Mutating a nanobody against an ArnR1-like protein

The target was an ArnR1-like winged helix-turn-helix domain-containing protein from Nitrososphaerota.

Target sequence: MTPQTKDMQVLGIMHQGANTFDKIQRNLKIDSKELDSILQQLEKRDLIKVIQKQGMFGPKIEIYSTDKGFKEYYS

Starting nanobody binder, numbered sequentially rather than by an antibody scheme: EVQLVESGGGLVQPGGSLTLSCAASGFTFRFRANAWYRQAPGKKRELVAFIGLAGNTDYMDSVKGRFTISRDNAKNSVYLQMNSLRAEDTAVYYCAAIRLSDQSFSWGQGTLVTVSS

The two are predicted to dock like this:
């Protein structure tokens, strides 16, 4: 069995609906420093987008895969 | 834990320019998003400009083309260049640092920008 790389595992769980740092971390059981680094690299590659939204309890930060992120994940 | 200090506010005529600065201490700006918000008298605080972990930017419509957010991670500083200022831009401007891991927002004390002839 050849496991996916960590960056692709992050994209995969995001495509399943994990749109916050906490949700991604819980699903992958990855430490905060490693996940921060992966997210930074994914953003640099234009594979994810960090978005500020108005939440029920004030501003909220959400993280989404871009079209390029979907294409790279399924390639 | 993060302490943010804004500066650069003041009185300026319509059409003028100002540069706001936000210096951080405690934690570095790495692994965070940053933003400028503003609050005019009697109004709710609103997002003005946003910069993500890798430097991707976004702006409210009314400031696009006039305002520029930037970040210097080496100096732990965020900037807002404001050009072509209008009376409607009068507000207290707040710098924010956002830790994505727990959605925590750290706010500065604010700096007043007054645009008046």
């Amino acid at each position: 069995m050849t496991p996916q790389t960590k960056d692709m595992q992050v994209l995969g769980i995001m495509h399943q609906g994990a749109n916050t740092f906490d949700k991604i971390q819980r699903n992958l059981k990855i430490d905060s420093k490693e996940l921060d680094s992966i997210l930074q690299q994914l953003e640099k590659r234009d594979l994810i987008k960090v978005i500020q939204k108005q939440g029920m309890f004030g501003p909220k930060i959400e993280i989404y895969s871009t079209d390029k992120g979907f294409k790279e994940y399924y390639s | 834990e993060v302490q943010l200090v804004e500066s650069g506010g003041g009185l300026v005529q319509p059409g003028g320019s100002l540069t706001l600065s936000c210096a951080a201490s405690g934690f570095t700006f790495r692994f965070r998003a940053n933003a400028w918000y503003r609050q005019a008298p009697g109004k709710k605080r609103e997002l003005v400009a946003f910069i993500g972990l890798a430097g991707n930017t976004d702006y409210m419509d009314s400031v696009k083309g006039r305002f520029t957010i930037s970040r210097d991670n080496a100096k732990n500083s965020v900037y807002l260049q404001m050009n072509s200022l209008r009376a409607e831009d009068t507000a207290v401007y707040y710098c924010a640092a956002i830790r994505l891991s727990d959605q925590s927002f750290s706010w500065g004390q604010g700096t007043l920008v007054t645009v008046s002839s």

All structures and changes in binding described here were computed, and none was measured.

Step 1 paired A54Y in the binder's CDR2 loop with I98V in its CDR3 loop. Predicted binding strength seemed lower than for the starting design, which remained the current lead. One mutation replaced a methyl group with a large aromatic side chain, and the other shortened a branched hydrophobic one. Neither design could be placed reliably on the target, so no contacts explained the decline.

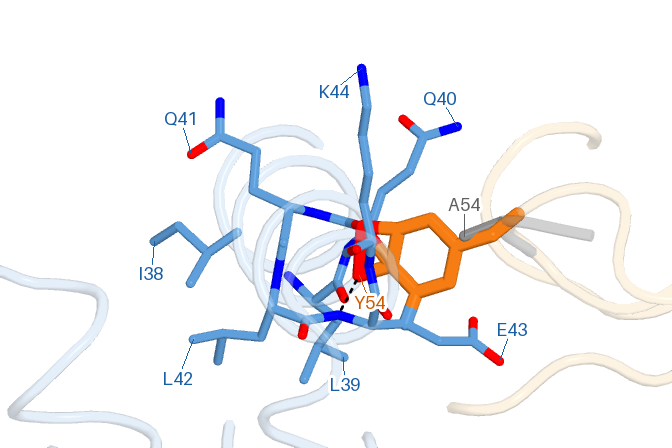
A54Y with target residues Ile38 through Lys44, showing the old side chain in gray, the new one in orange and the target's residues in blue. Each close-up shows one of several predicted models, with close polar atoms joined by dashes; the text counts only contacts that most of the models share.

Step 2 combined L53I and N56Y, both in CDR2. The takeaway was that predicted binding deteriorated, and the pair was dropped. Isoleucine moved a branch closer to the backbone, while tyrosine put a ring in place of a small amide. The binder's position was uncertain before and after, leaving the cause unknown.

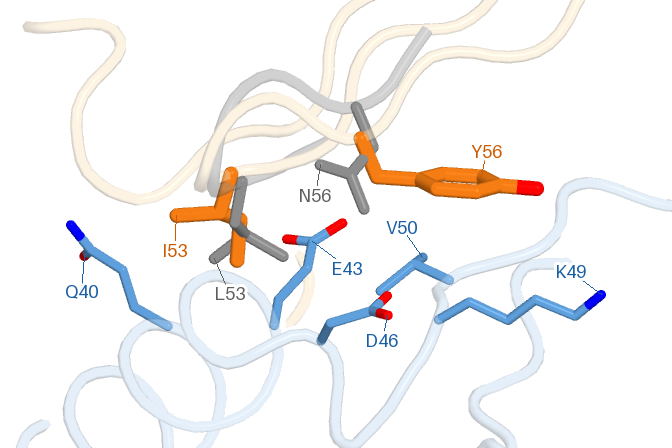
L53I and N56Y with target residues Gln40, Glu43, Asp46, Lys49 and Val50.

Step 3 tried L53N alone. With this mutation, the binder's affinity was expected to fall, so the starting design stayed. Asparagine made this CDR2 position polar with little change in shape, but there was still no trustworthy interface from which to read its effect.

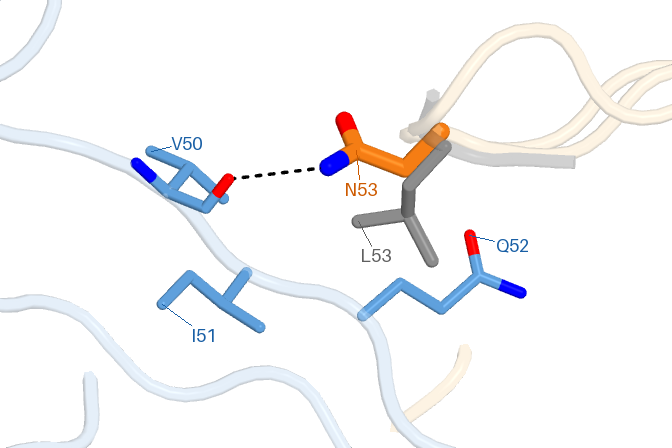
L53N with target residues Val50, Ile51 and Gln52, the old binder laid onto the new pose.

Step 4 introduced G52R in CDR2. Modelled binding trailed that of the current lead, and the binder kept Gly52. Arginine adds length and positive charge while removing some of glycine's backbone freedom. Without a settled binding arrangement, it was impossible to say which change mattered.

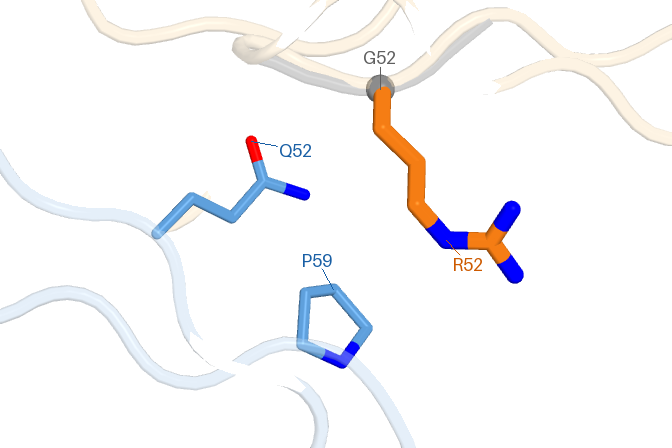
G52R with target residues Gln52 and Pro59, the old binder superimposed on the new pose.

Step 5 joined A54R in CDR2 with S101K in CDR3. Computed binding strength appeared lower than for the current lead, and neither mutation was kept. Both replaced small residues with long, positively charged ones. The complex remained poorly defined, and the loss could not be assigned to either alone.

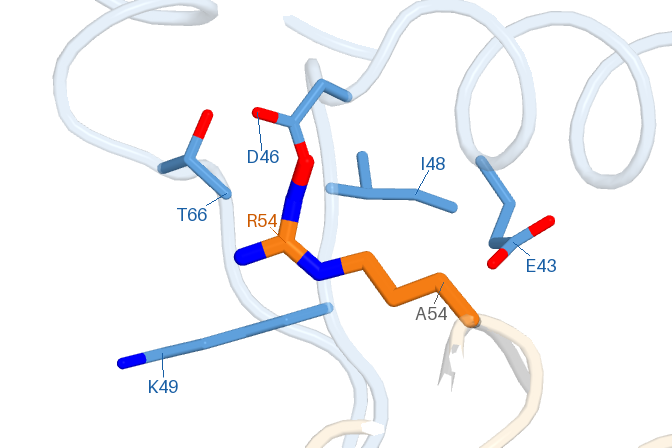
A54R with target residues Glu43, Asp46, Ile48, Lys49 and Thr66, the old binder laid onto the new pose.

Step 6 made F31Y in CDR1 and S101A in CDR3. The upshot was poorer predicted binding, so the starting design was still the current lead. The pair added a hydroxyl group to one loop and removed one from another, again with no dependable contacts to account for the result.

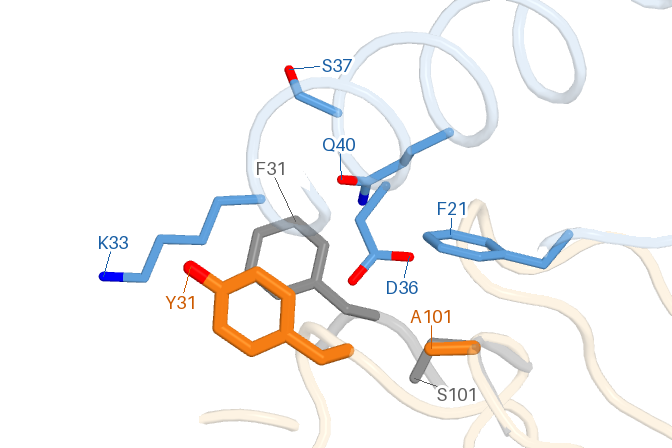
F31Y and S101A with target residues Phe21, Lys33, Asp36, Ser37 and Gln40.

Step 7 introduced A33H in CDR1. Once the binder carried it, predicted affinity rose sharply, and this variant became the current lead. With Ala33 the binder had lacked a convincing position on the target. Now it had one, in which His33 hydrogen-bonded to target Glu43 and lay against both that residue and target Val50.

Histidine offers hydrogen-bonding nitrogens within a flat ring. That combination probably suited a spot where an acidic side chain from a target helix sat near a hydrophobic one from a strand. Because the mutation came alone, the gain could be credited to it.

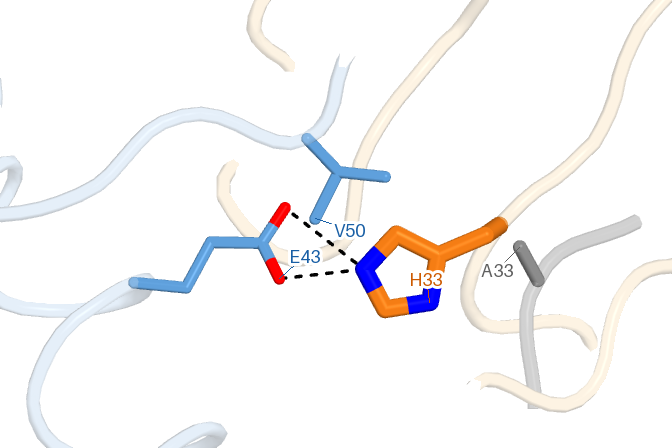
A33H with target residues Glu43 and Val50.

Step 8 tested F50Y in CDR2. Predicted binding fell far behind that of the current lead, and the mutation was discarded. The binder's Phe50 had rested against target Val50 and Gln52, whereas the tyrosine variant could no longer be placed with confidence. The only addition was a hydroxyl group, which suggested that the site lacked either room for it or a partner to compensate for its burial.

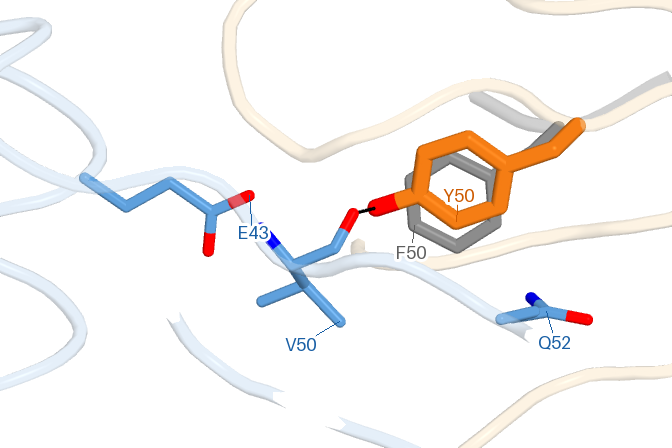
F50Y with target residues Glu43, Val50 and Gln52.

Step 9 made Q103N in CDR3. Modelled binding strength seemed higher than for the current lead, so the mutation was carried forward with A33H. The binder's Gln103 had touched target Ile61 and hydrogen-bonded to its backbone. Asn103 preserved both interactions and also packed against target Lys60. Shorter by one methylene group, asparagine may have let the same amide chemistry fit more snugly along this strand.

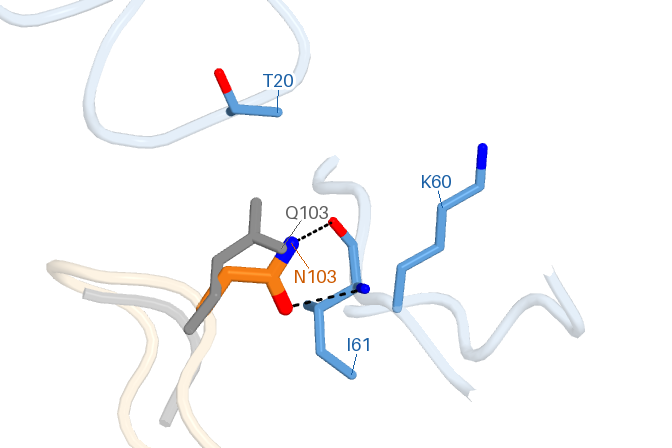
Q103N with target residues Thr20, Lys60 and Ile61.

Step 10 tried S101D in CDR3. The takeaway was a severe deterioration in predicted binding, and the current lead stood. The binder's Ser101 had sat against target Phe21, but with aspartate the complex lost its well-defined arrangement. A carboxylate is costly to strip of water beside a hydrophobic ring, and repulsion from neighbouring target Asp22 may have added to the penalty.

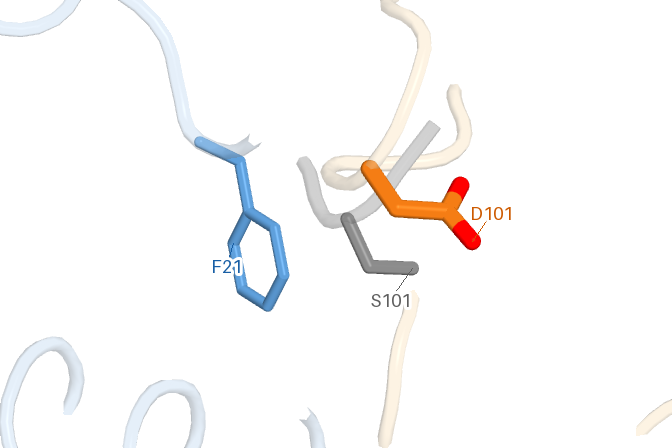
S101D with target residue Phe21.

Step 11 combined L53S in CDR2 with D102G in CDR3. With both in place, affinity was predicted to rise, and the variant became the current lead. The binder's Leu53 had leaned on target Gln40, Glu43 and Lys44, with a backbone hydrogen bond to Glu43. Ser53 gave up that packing but still hydrogen-bonded to Glu43. The binder's Asp102 had made no lasting contact, whereas Gly102 formed a backbone hydrogen bond to target Asp22.

Elsewhere, binder Ala54 met target Lys44, binder Asn56 hydrogen-bonded to target Glu43, and binder Leu100 reached target Phe21. Smaller residues may have let both loops settle closer, and removing a negative charge near target Asp22 may have helped. The two mutations' contributions could not be separated.

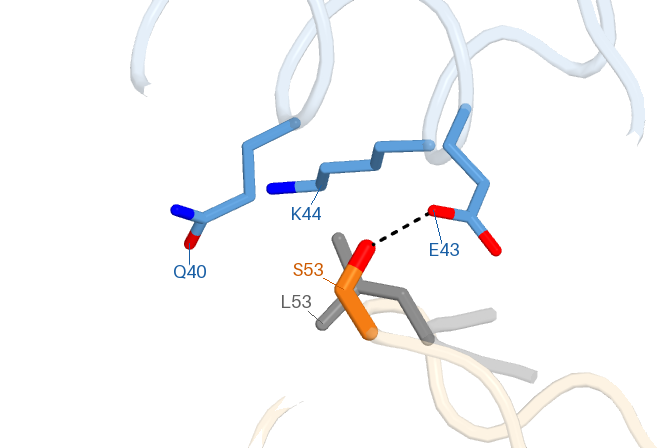
L53S with target residues Gln40, Glu43 and Lys44.

Step 12 paired H33F in CDR1 with F50W in CDR2. Computed binding lagged far behind that of the current lead, and both were rejected. The binder's Phe33 still lay against target Glu43 and Val50 but could not make histidine's hydrogen bond. Its Trp50 kept the contact that Phe50 had with target Val50 and extended to target Ile61, which binder Leu100 now touched too.

Meanwhile, binder Asn56 lost its hydrogen bond to target Glu43, and binder Arg45 lost a backbone hydrogen bond to target Gln54. The added hydrophobic contact apparently did not repay the cost of covering Glu43 while taking away its polar partners. Crowding by tryptophan was another possible cause.

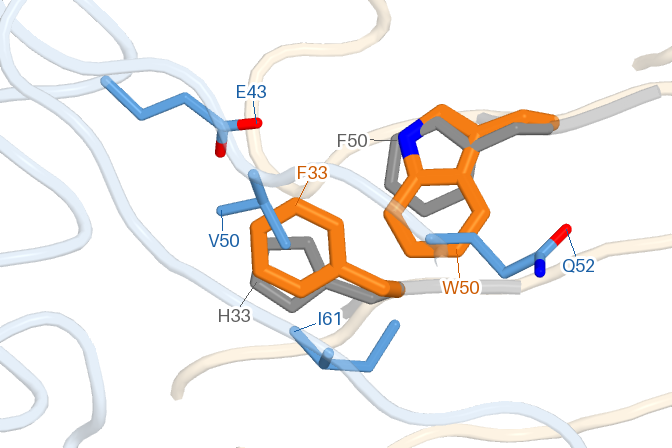
H33F and F50W with target residues Glu43, Val50, Gln52 and Ile61.

Step 13 made L100M and F105L in CDR3. Predicted binding strength looked far lower than for the current lead, which was retained. The binder's Leu100 had contacted target Phe21 and Val50, while its Phe105 had covered target Pro59, Lys60 and Ile61. The variant had no reliable placement. Both replacements were still hydrophobic, so shape probably mattered at one or both positions, with methionine too flexible or leucine too small to stand in for a ring.

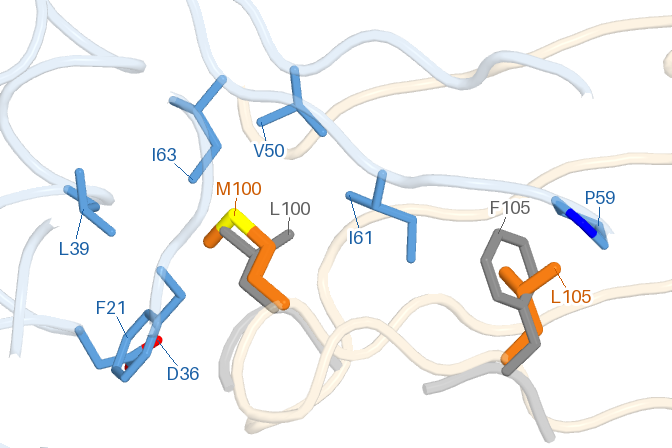
L100M and F105L with target residues including Phe21, Val50, Pro59 and Ile61.

Step 14 combined R32H in CDR1 with G102P in CDR3. In short, modelled binding deteriorated greatly, and the pair was set aside. The binder's Arg32 had formed a salt bridge with target Asp36 and a hydrogen bond to target Gln40, and its Gly102 backbone had bonded to target Asp22. Afterward, the binder's position was uncertain. Histidine is shorter than arginine and usually uncharged, while proline restricts the backbone and lacks an amide hydrogen, so either mutation could have been responsible.

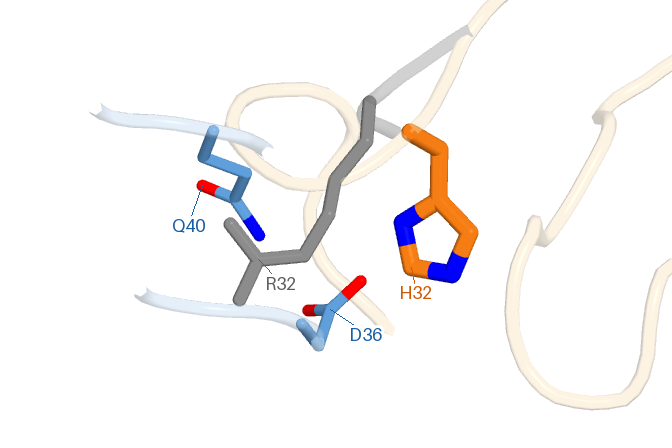
R32H with target residues Asp36 and Gln40.

Step 15 brought together G52T in CDR2 and S101K in CDR3. Carrying these, the binder was expected to gain affinity, and it became the current lead. Its Gly52 had only grazed target Glu43, whereas Thr52 hydrogen-bonded to that residue and packed against it and target Val50. Threonine's hydroxyl and methyl groups plausibly matched this mixed patch. Binder Lys101 kept serine's contact with target Phe21 and added hydrogen bonds to target Gln25 and Ser32.

The interface also shifted. Binder Phe31 settled against target Asp36, Ser37 and Gln40, binder His33 let go of target Glu43, and the backbone bond between binder Arg45 and target Gln54 disappeared. Neither mutation could take sole credit. S101K had also been part of the unfavorable pair in step 5, a reminder that an outcome belongs to a particular combination and background.

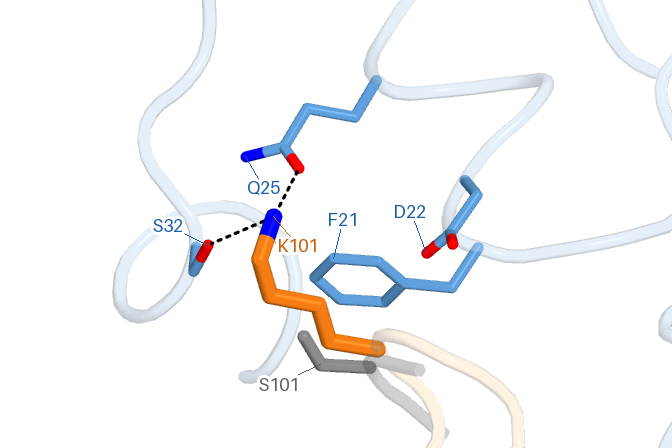
S101K with target residues Phe21, Asp22, Gln25 and Ser32.

Step 16 tested S53I in CDR2. Predicted binding fell short of the current lead's, so serine stayed. The binder's Ser53 had by now been hydrogen-bonding to target Gln40. Ile53 merely rested against that residue, and binder Phe31 lost contact with target Ser37. A small hydroxyl-bearing side chain seemed to suit this polar helix surface better than a bulkier hydrophobic one.

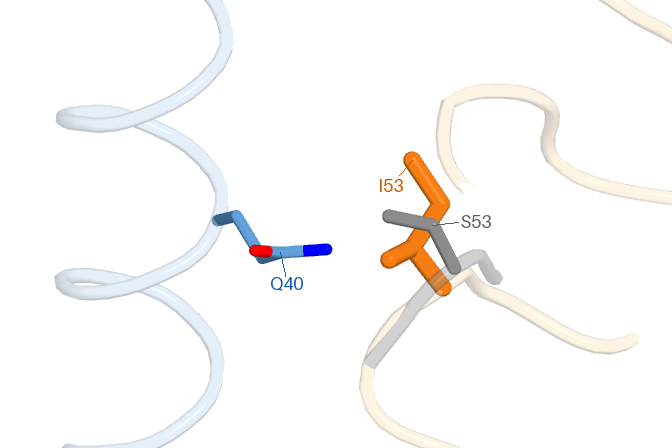
S53I with target residue Gln40.

Step 17 tried K101R in CDR3. Computed binding strength seemed about level with the current lead, and lysine was retained. The binder's Arg101 still lay against target Phe21 but lacked lysine's hydrogen bonds to target Gln25 and Ser32. Those bonds therefore appeared dispensable, with the shared positive charge or the packing on the ring perhaps mattering more.

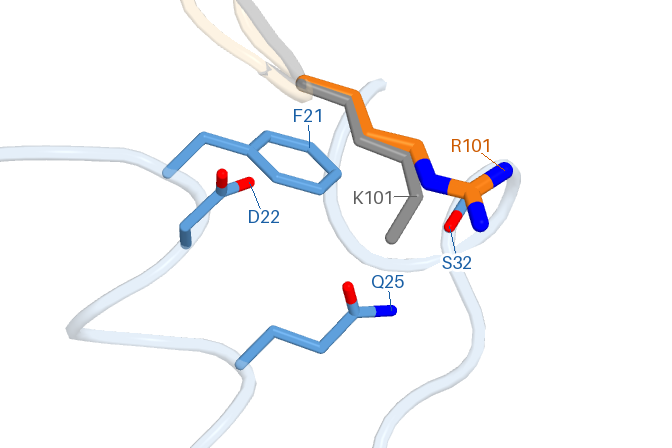
K101R with target residues Phe21, Asp22, Gln25 and Ser32.

The best design overall came from step 15 and carried A33H, G52T, L53S, S101K, D102G and Q103N. It had a confidently modelled interface and was predicted to bind far better than the starting design.

Its sequence was: EVQLVESGGGLVQPGGSLTLSCAASGFTFRFRHNAWYRQAPGKKRELVAFITSAGNTDYMDSVKGRFTISRDNAKNSVYLQMNSLRAEDTAVYYCAAIRLKGNSFSWGQGTLVTVSS

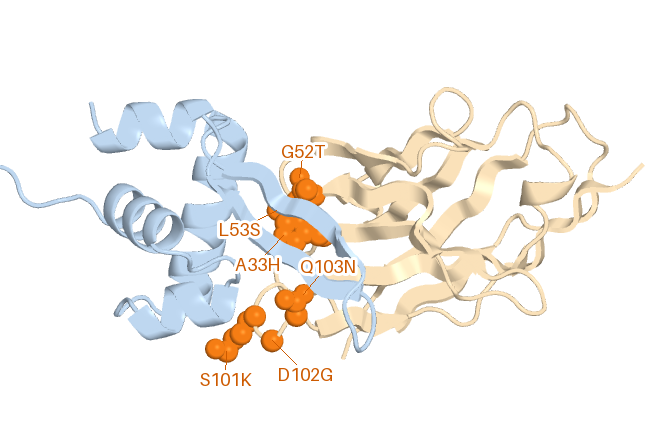
The whole final complex, with the target in pale blue, the binder in pale orange and the side chains that differ from the start as orange spheres.

The predictions favored a binder that met target Glu43 and Val50 with both hydrogen bonding and close packing. Histidine at binder position 33 first established that fit. In the best design, binder Thr52 and Asn56 supplied the hydrogen bonds to Glu43, while His33, Phe50 and Thr52 covered target Val50. Along the helix, binder Ser53 bonded to target Gln40, and binder Phe31 provided an aromatic surface.

At target Pro59 through Ile61, the favored design used the binder's hydrophobic Ile98, Leu100 and Phe105, supported by framework Tyr37 and Trp107, with the short amide of Asn103 bonding to the target backbone. Near target Phe21 and Asp22, the predictions accepted lysine or arginine at binder position 101, followed by glycine at 102.

They argued against tyrosine at binder position 50, isoleucine at 53 and aspartate at 101. More tentatively, because the mutations came in pairs, they also argued against combining phenylalanine at 33 with tryptophan at 50, reshaping Leu100 and Phe105, and replacing Arg32 while stiffening position 102 with proline.